Nanobody variants against a bacterial flavodoxin-like protein

The site on this bacterial flavodoxin-like domain-containing protein posed a mixed chemical problem. Acidic side chains, lysines and hydrophobic groups lay close together across helix, loop and strand, and a binder had to cover them while compensating the polar ones for lost water. Every structure and binding outcome here was computed rather than measured.

Target sequence: MKVLIIYHSEHHGNTEKIAKVISSALDAELIKSQNIDIDNVDQYDLIGFGSGIYHGSFHQDVHSFIDTLPEQVGKKSFVFSTTGSKAYSARAHETFKSKLKEKGFEVIGEFSCLGFDTALSSEGINKGRPNAEDLKAAKEFAKGLKYL

Starting nanobody, numbered sequentially along the chain: EVQLVESGGGLVQPGGSLRLSCAASGFDISDYGMSWVRQAPGKGLEWIGRITKSGNLYYNPSLKSLVTISRDNSKNTLYLQMNSLRAEDTATYYCAKSSYGFQSHPPQRSDFDYWGQGTTVTVSS

Predicted structure:
Amino acid sequence: MKVLIIYHSEHHGNTEKIAKVISSALDAELIKSQNIDIDNVDQYDLIGFGSGIYHGSFHQDVHSFIDTLPEQVGKKSFVFSTTGSKAYSARAHETFKSKLKEKGFEVIGEFSCLGFDTALSSEGINKGRPNAEDLKAAKEFAKGLKYL
Amino acid sequence: EVQLVESGGGLVQPGGSLRLSCAASGFDISDYGMSWVRQAPGKGLEWIGRITKSGNLYYNPSLKSLVTISRDNSKNTLYLQMNSLRAEDTATYYCAKSSYGFQSHPPQRSDFDYWGQGTTVTVSS
């Protein structure tokens, strides 16, 4: 099974930490959204999309990559995020999953956890997140995908 | 005590074939991603391809038709088969071990934690 993970991460590297754990569990190739150098995903059996939550949405770089792809016929995918608040991630996931389905992907799983967020103050919220328990949860999520 | 030792380099004529070996010690080759990388004289590093711990193969698109990567877990050895060799394939060939079960695109030097000493291939008449 060939797996690709595309993600956007900035600031504290919250999403990158999760992306690396999932990639290691799935033996995946990993592309940061700023460095995308491919224009198709035909060789991959499973594609993961990860982002922080910005204004209730995944980052535009990840959206734009989906827009550039030809129609996918039932190719399997999953989504993951880190967020300052879990309330915001639910809406962002539904929107992005709908976009994947419209492009023809099958969405087989989703994962989200808290991340350290200084958007409103330098002290921030969720200090120390993602933590070891979050990384363990991401690893178990990824292992579950192998059976689908 | 992780060691990677490449062998099988030498002089070969254009159009010829060559098989390189990389003997690993200090770890099990089946537990990590393994890559072949080359460096032509006066040039930067060029990634050739990778075999993942689960056995998936990824190749540099410009080299895909010319090379085949394999491994023998019982000998703890990685192989590179090269065919239809050209003068521009003259280089030092290295094997490299990944620390993680993933690789960046484009591949980065920091993706690898151990390197062999290299074996030199010269393609000349």
């Amino acid at each position: 099974m060939k797996v690709l993970i595309i993600y956007h991460s900035e600031h504290h590297g919250n999403t990158e930490k999760i992306a690396k754990v999932i990639s290691s569990a799935l033996d995946a190739e990993l592309i940061k959204s700023q460095n995308i150098d491919i224009d198709n995903v035909d060789q991959y059996d499973l594609i993961g999309f990860g982002s922080g939550i910005y204004h209730g949405s995944f980052h535009q770089d990840v959206h734009s990559f989906i827009d550039t792809l030809p129609e996918q016929v039932g190719k399997k995918s999953f989504v993951f995020s880190t967020t300052g608040s879990k309330a915001y991630s639910a809406r962002a996931h539904e929107t992005f999953k709908s976009k994947l389905k419209e492009k023809g992907f099958e969405v087989i799983g989703e994962f989200s956890c808290l991340g350290f967020d200084t958007a409103l103050s330098s002290e921030g919220i969720n200090k120390g997140r993602p933590n070891a328990e979050d990384l363990k949860a991401a690893k178990e999520f990824a292992k579950g995908l192998k059976y689908l | 005590e992780v060691q990677l030792v490449e062998s099988g380099g030498g002089l070969v004529q254009p159009g010829g074939s060559l098989r390189l070996s990389c003997a690993a010690s200090g770890f099990d080759i089946s537990d990590y991603g393994m890559s072949w990388v080359r460096q032509a004289p006066g040039k930067g590093l060029e990634w050739i391809g990778r075999i993942t711990k689960s056995g998936n193969l990824y190749y540099n698109p410009s080299l895909k038709s010319l090379v085949t990567i394999s491994r023998d877990n019982s000998k703890n050895t990685l192989y590179l088969q090269m065919n239809s060799l050209r003068a521009e394939d003259t280089a030092t060939y290295y094997c490299a071990k990944s620390s993680y079960g993933f690789q960046s695109h484009p591949p980065q030097r920091s993706d690898f934690d151990y390197w062999g000493q290299g074996t030199t291939v010269t393609v000349s008449s």

In the starting model, the binder's CDR2 lay against target K2, D27 and E29, while CDR3 reached target K20, S23 and the strand around L30.

The first design changed T to S at position 52 in CDR2 and was predicted to bind better. Threonine had both packed against target D27 and hydrogen-bonded to it. Serine kept just the bond, suggesting that the methyl group was unhelpful beside the carboxylate. The edit was carried forward.

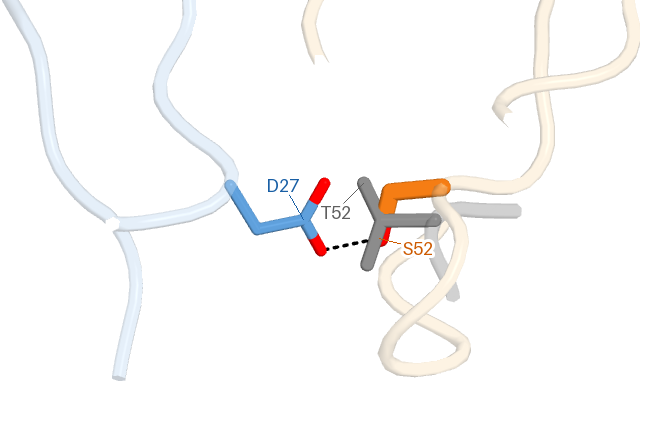
T to S at position 52 beside target D27, with the old side chain gray, the new orange and the target blue. In every panel, a dashed line is a polar contact in that particular model; the text follows the consensus of the predictions, so the two can differ.

Changing K to H at position 53 and Q to R at position 103 was strongly disfavored by the calculation. Binder K53 had bonded to the backbone of target S24, and Q103 had paired backbones with target L30. The variant could not be placed reliably, leaving the cause unresolved.

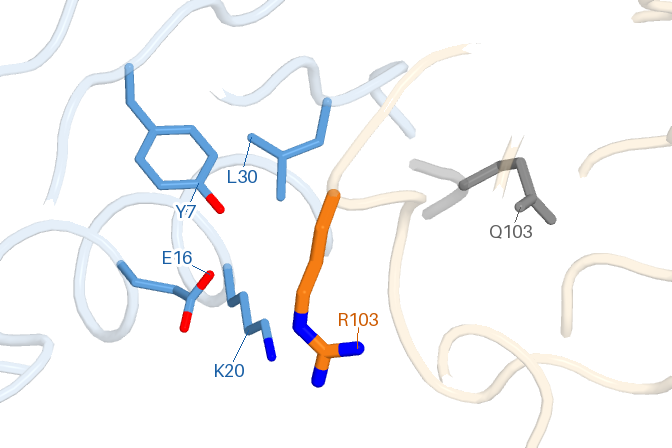
Q to R at position 103, overlaid on the earlier pose near target Y7, K20 and L30.

With S to R at position 52 and S to H at position 54, predicted binding was far worse. Both serines had hydrogen-bonded to target D27. No dependable complex emerged, but bulky replacements may have crowded that aspartate, despite arginine's complementary charge.

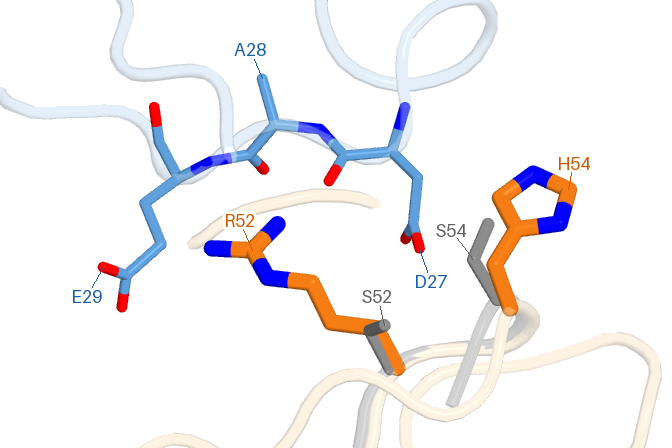
Binder R52 and H54 replacing serines, overlaid on the earlier pose near target D27.

The calculation heavily disfavored R to Y at position 50 with K to S at position 53. Binder R50 had grazed target D27 and E29, and K53 had rested against D27. The new placement was uncertain, though removing positive charges beside these acids plausibly hurt.

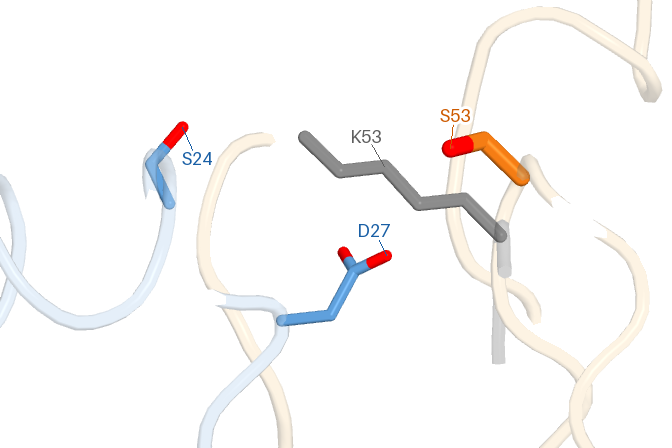
K to S at position 53 near target S24 and D27.

A design with Q to L at position 103 and H to F at position 105 was predicted to bind far worse. Both original CDR3 residues had bonded to the backbone of target L30, and the histidine also to target D37. Phenylalanine lacks histidine's polar atoms, a possible explanation that the unreliable model could not confirm.

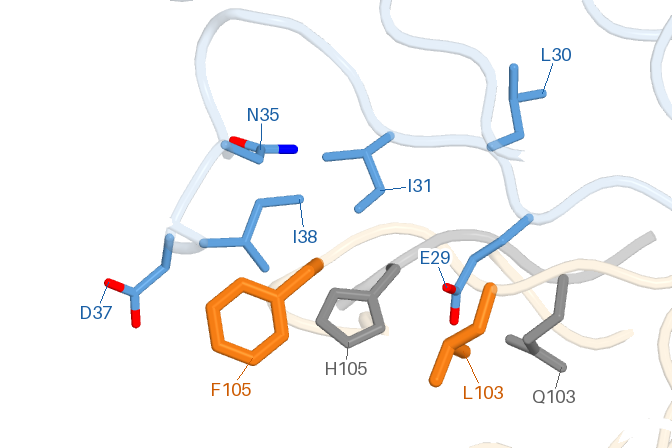
Binder L103 and F105 replacing glutamine and histidine near target L30, I31 and D37.

Changing G to F at position 33 and S to D at position 99 was favored by the calculation, giving the best design so far. In CDR1, F33 packed against target D27 where glycine had made no stable contact; position 99 had none before or after. Elsewhere, binder F102 gained target Y7 and Q103 gained target Y44, while K53 lost its bond to target S24. Neither edit was tested alone.

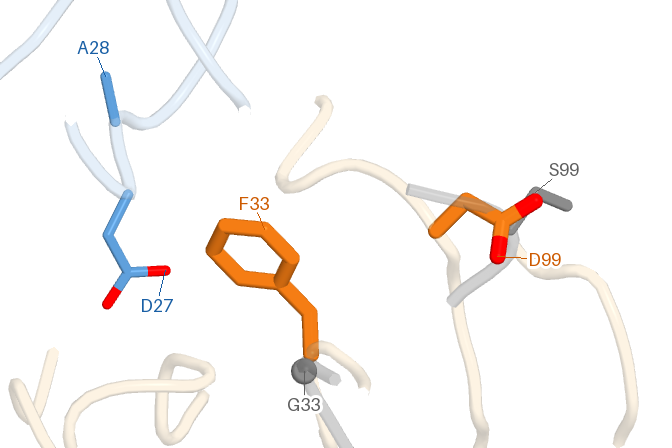
Binder F33 and D99 replacing glycine and serine, with target D27 and A28.

Predicted binding fell sharply with S to N at position 52 and Y to R at position 100. The serine had bonded to target D27, and the tyrosine had covered target K20 and L30. Arginine might repel that lysine, although the variant's position was too uncertain to tell.

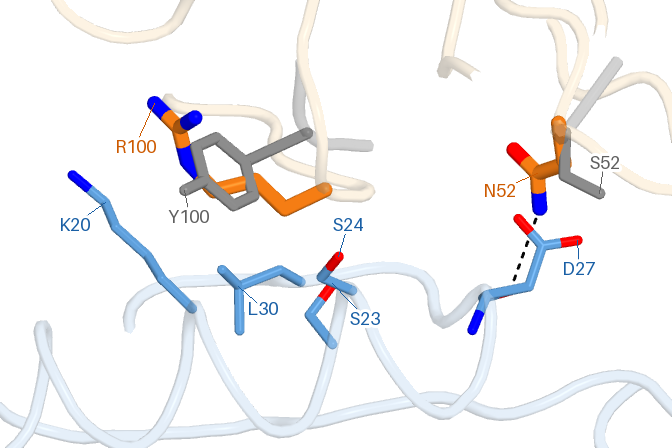
Binder N52 and R100 replacing serine and tyrosine near target K20, D27 and L30.

Combining F to I at position 102 with Q to L at position 103 was strongly disfavored by the calculation. Phenylalanine had packed against target Y7, K20 and L30, whereas isoleucine only brushed E29 and L30. Binder L103 kept the backbone pairing but lost glutamine's bonds to target E29 and Y44. Either loss could have mattered.

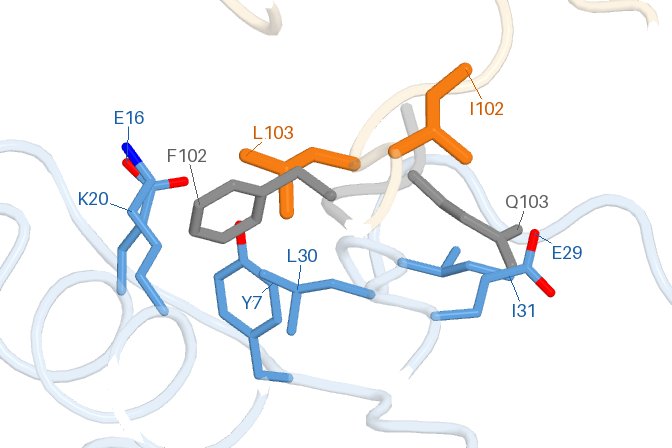
Binder I102 and L103 near target Y7, E29 and L30, with the old binder overlaid on the new pose.

The single edit Y to W at position 58 was predicted to bind worse. Tyrosine had lain against target K2, E29 and Y44, but tryptophan only skimmed Q43 and Y44. The larger ring apparently fitted this surface poorly.

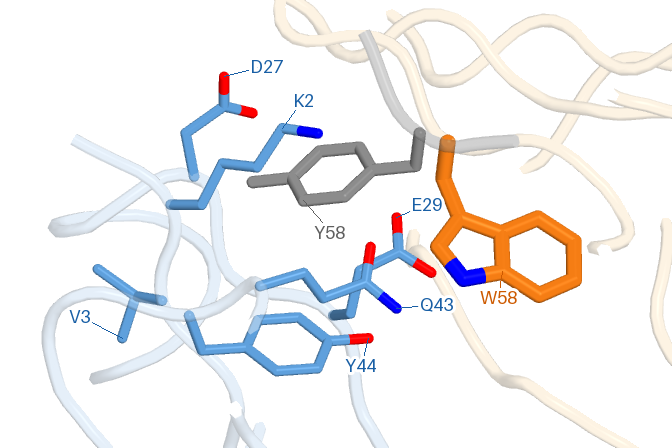
Y to W at position 58 among target K2, E29, Q43 and Y44.

For F to S at position 33 with F to P at position 102, the prediction was far worse. These edits removed the rings lying on target D27 and on Y7, K20 and L30. No trustworthy arrangement was found, so lost packing and a loop constrained by proline remained conjectures.

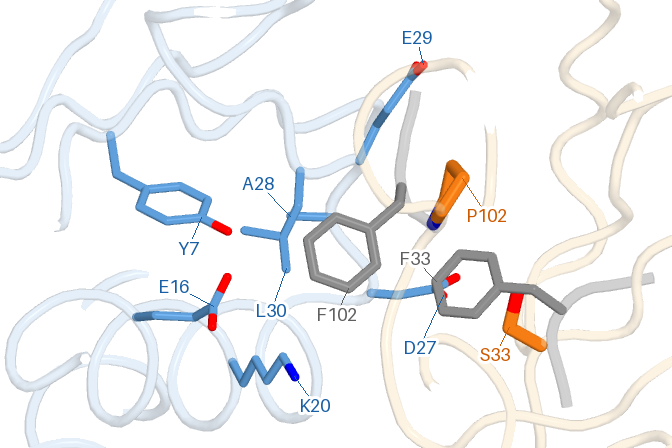
Binder S33 and P102 replacing phenylalanines near target Y7, D27 and L30.

The calculation strongly disfavored Y to E at position 100 with G to A at position 101. Tyrosine had covered target K20 and L30, and glycine had paired with the L30 backbone. The model was unreliable, but glutamate offers less hydrophobic surface, and alanine might obstruct the close backbone approach.

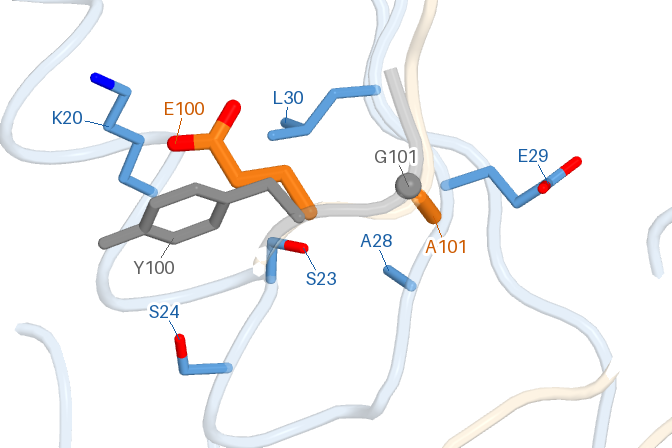
Binder E100 and A101 replacing tyrosine and glycine, overlaid on the earlier pose near target K20 and L30.

With S to G at position 54 and H to L at position 105, the design was predicted to bind worse. Glycine kept the backbone bond to target D27 but gave up the hydroxyl's bond, while leucine touched target D37 as histidine had. The contacts did not settle which edit was responsible.

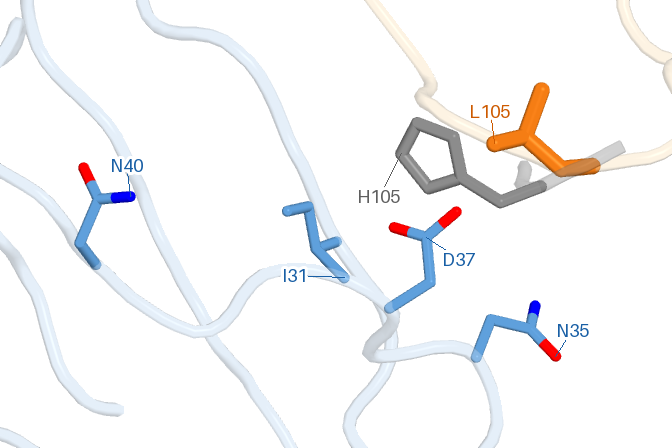
H to L at position 105 near target I31 and D37.

Changing F to N at position 33 and N to W at position 56 made predicted binding far worse. Binder N33 scarcely reached target D27, and W56 traded a bond to the target M1 backbone for packing against M1 and K2. Contacts with target Y44 also disappeared, suggesting a wider disturbance.

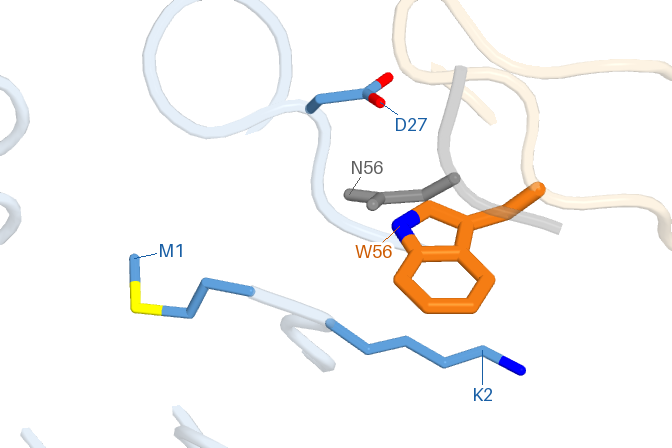
N to W at position 56 beside target M1, K2 and D27.

The calculation was essentially indifferent to K to R at position 53 with S to G at position 54, and neither edit was kept. Arginine added a salt bridge to target D27 and a bond to the S24 backbone, while glycine lost serine's side-chain bond to D27. The effects may have cancelled, or both been small.

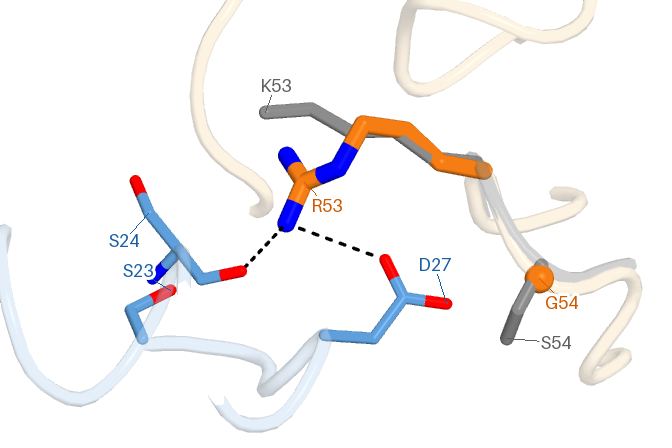
Binder R53 and G54 replacing lysine and serine near target S24 and D27.

A design carrying F to R at position 33 and S to H at position 52 was predicted to bind far worse. Both original residues had contacted target D27, and the variant had no convincing placement. As with arginine and asparagine at position 52, crowding was a plausible cause.

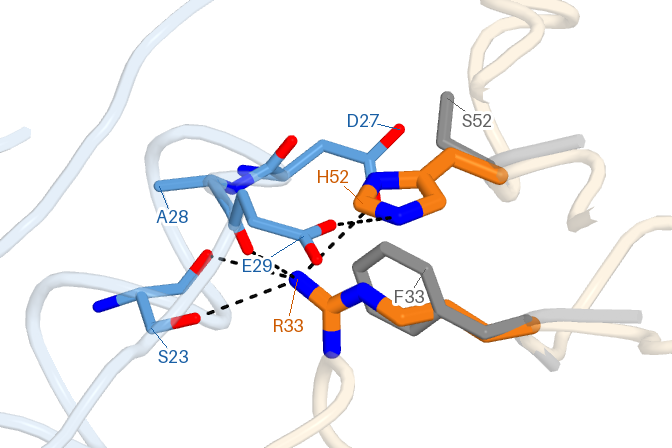
Binder R33 and H52 replacing phenylalanine and serine near target D27 and A28.

Pairing S to G at position 54 with F to L at position 102 was strongly favored by the calculation, and this became the best design so far. Leucine retained packing against target Y7 and L30 but not K20, and glycine retained only the backbone bond to target D27. Binder F33 gained target A28 and K53 bonded to target S24, although bonds to target K2 and Y44 were lost. Earlier G54 designs had not improved, so the gain may have come from leucine or from the combination.

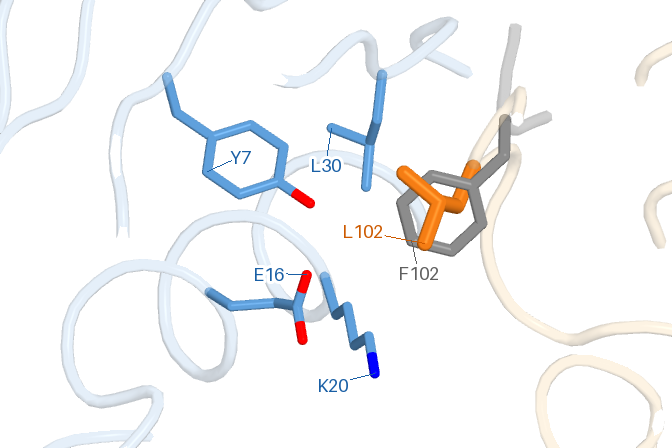
F to L at position 102 among target Y7, E16, K20 and L30.

Predicted binding worsened with Y to F at position 58 and L to I at position 102. Binder F58 still lay against target E29 and Y44, but I102 lost target Y7, and K53 lost its bonds to target S24. Both isoleucine designs missed Y7, hinting that branching near the backbone suited this position poorly.

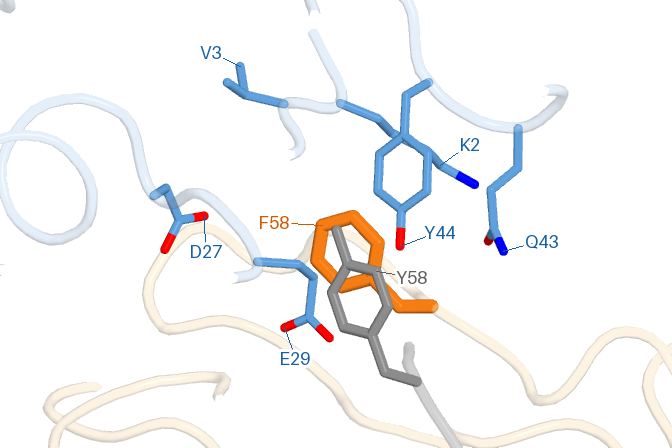
Y to F at position 58 near target K2, E29 and Y44.

The calculation strongly disfavored F to W at position 33 with S to T at position 52. Tryptophan added packing against target E29 and threonine against D27, yet binder K53 lost bonds to target S24 and D27. The extra bulk may have displaced that part of CDR2.

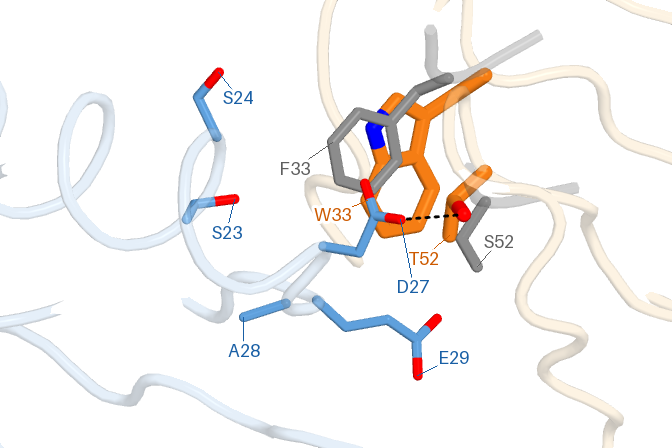
Binder W33 and T52 replacing phenylalanine and serine near target S24, D27 and E29.

The best design overall carried five edits, giving binder F33, S52, G54, D99 and L102. It had a confidently modelled interface and was predicted to bind far better than the start.

Final sequence: EVQLVESGGGLVQPGGSLRLSCAASGFDISDYFMSWVRQAPGKGLEWIGRISKGGNLYYNPSLKSLVTISRDNSKNTLYLQMNSLRAEDTATYYCAKSDYGLQSHPPQRSDFDYWGQGTTVTVSS

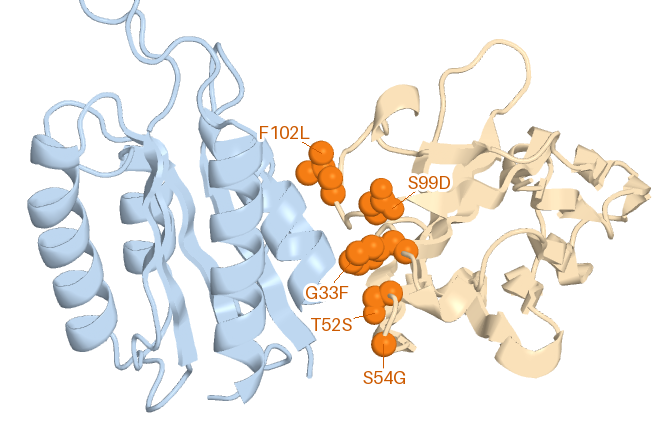
The final complex, with the target pale blue, the binder pale orange and side chains differing from the start as orange spheres.

Taken together, the predictions favored a close fit around target D27: phenylalanine at binder position 33, a small hydroxyl at 52, and backbone hydrogen bonds from 53 and 54. Nearby, the favored design paired binder R50 with target E29, bonded N56 to the target M1 backbone, and laid Y58 against target E29 and Y44.

In CDR3, they favored tyrosine at 100 over target K20 and L30, leucine at 102 against target Y7 and L30, and backbone pairing with L30 through binder G101 and Q103. That glutamine also bonded to target E29, while binder D111 balanced target K20.

The predictions argued against tryptophan at binder position 58. Less certainly, since those edits came in pairs, they also disfavored bulk at 52, charge at 100, isoleucine or proline at 102, and replacing F33 or Q103.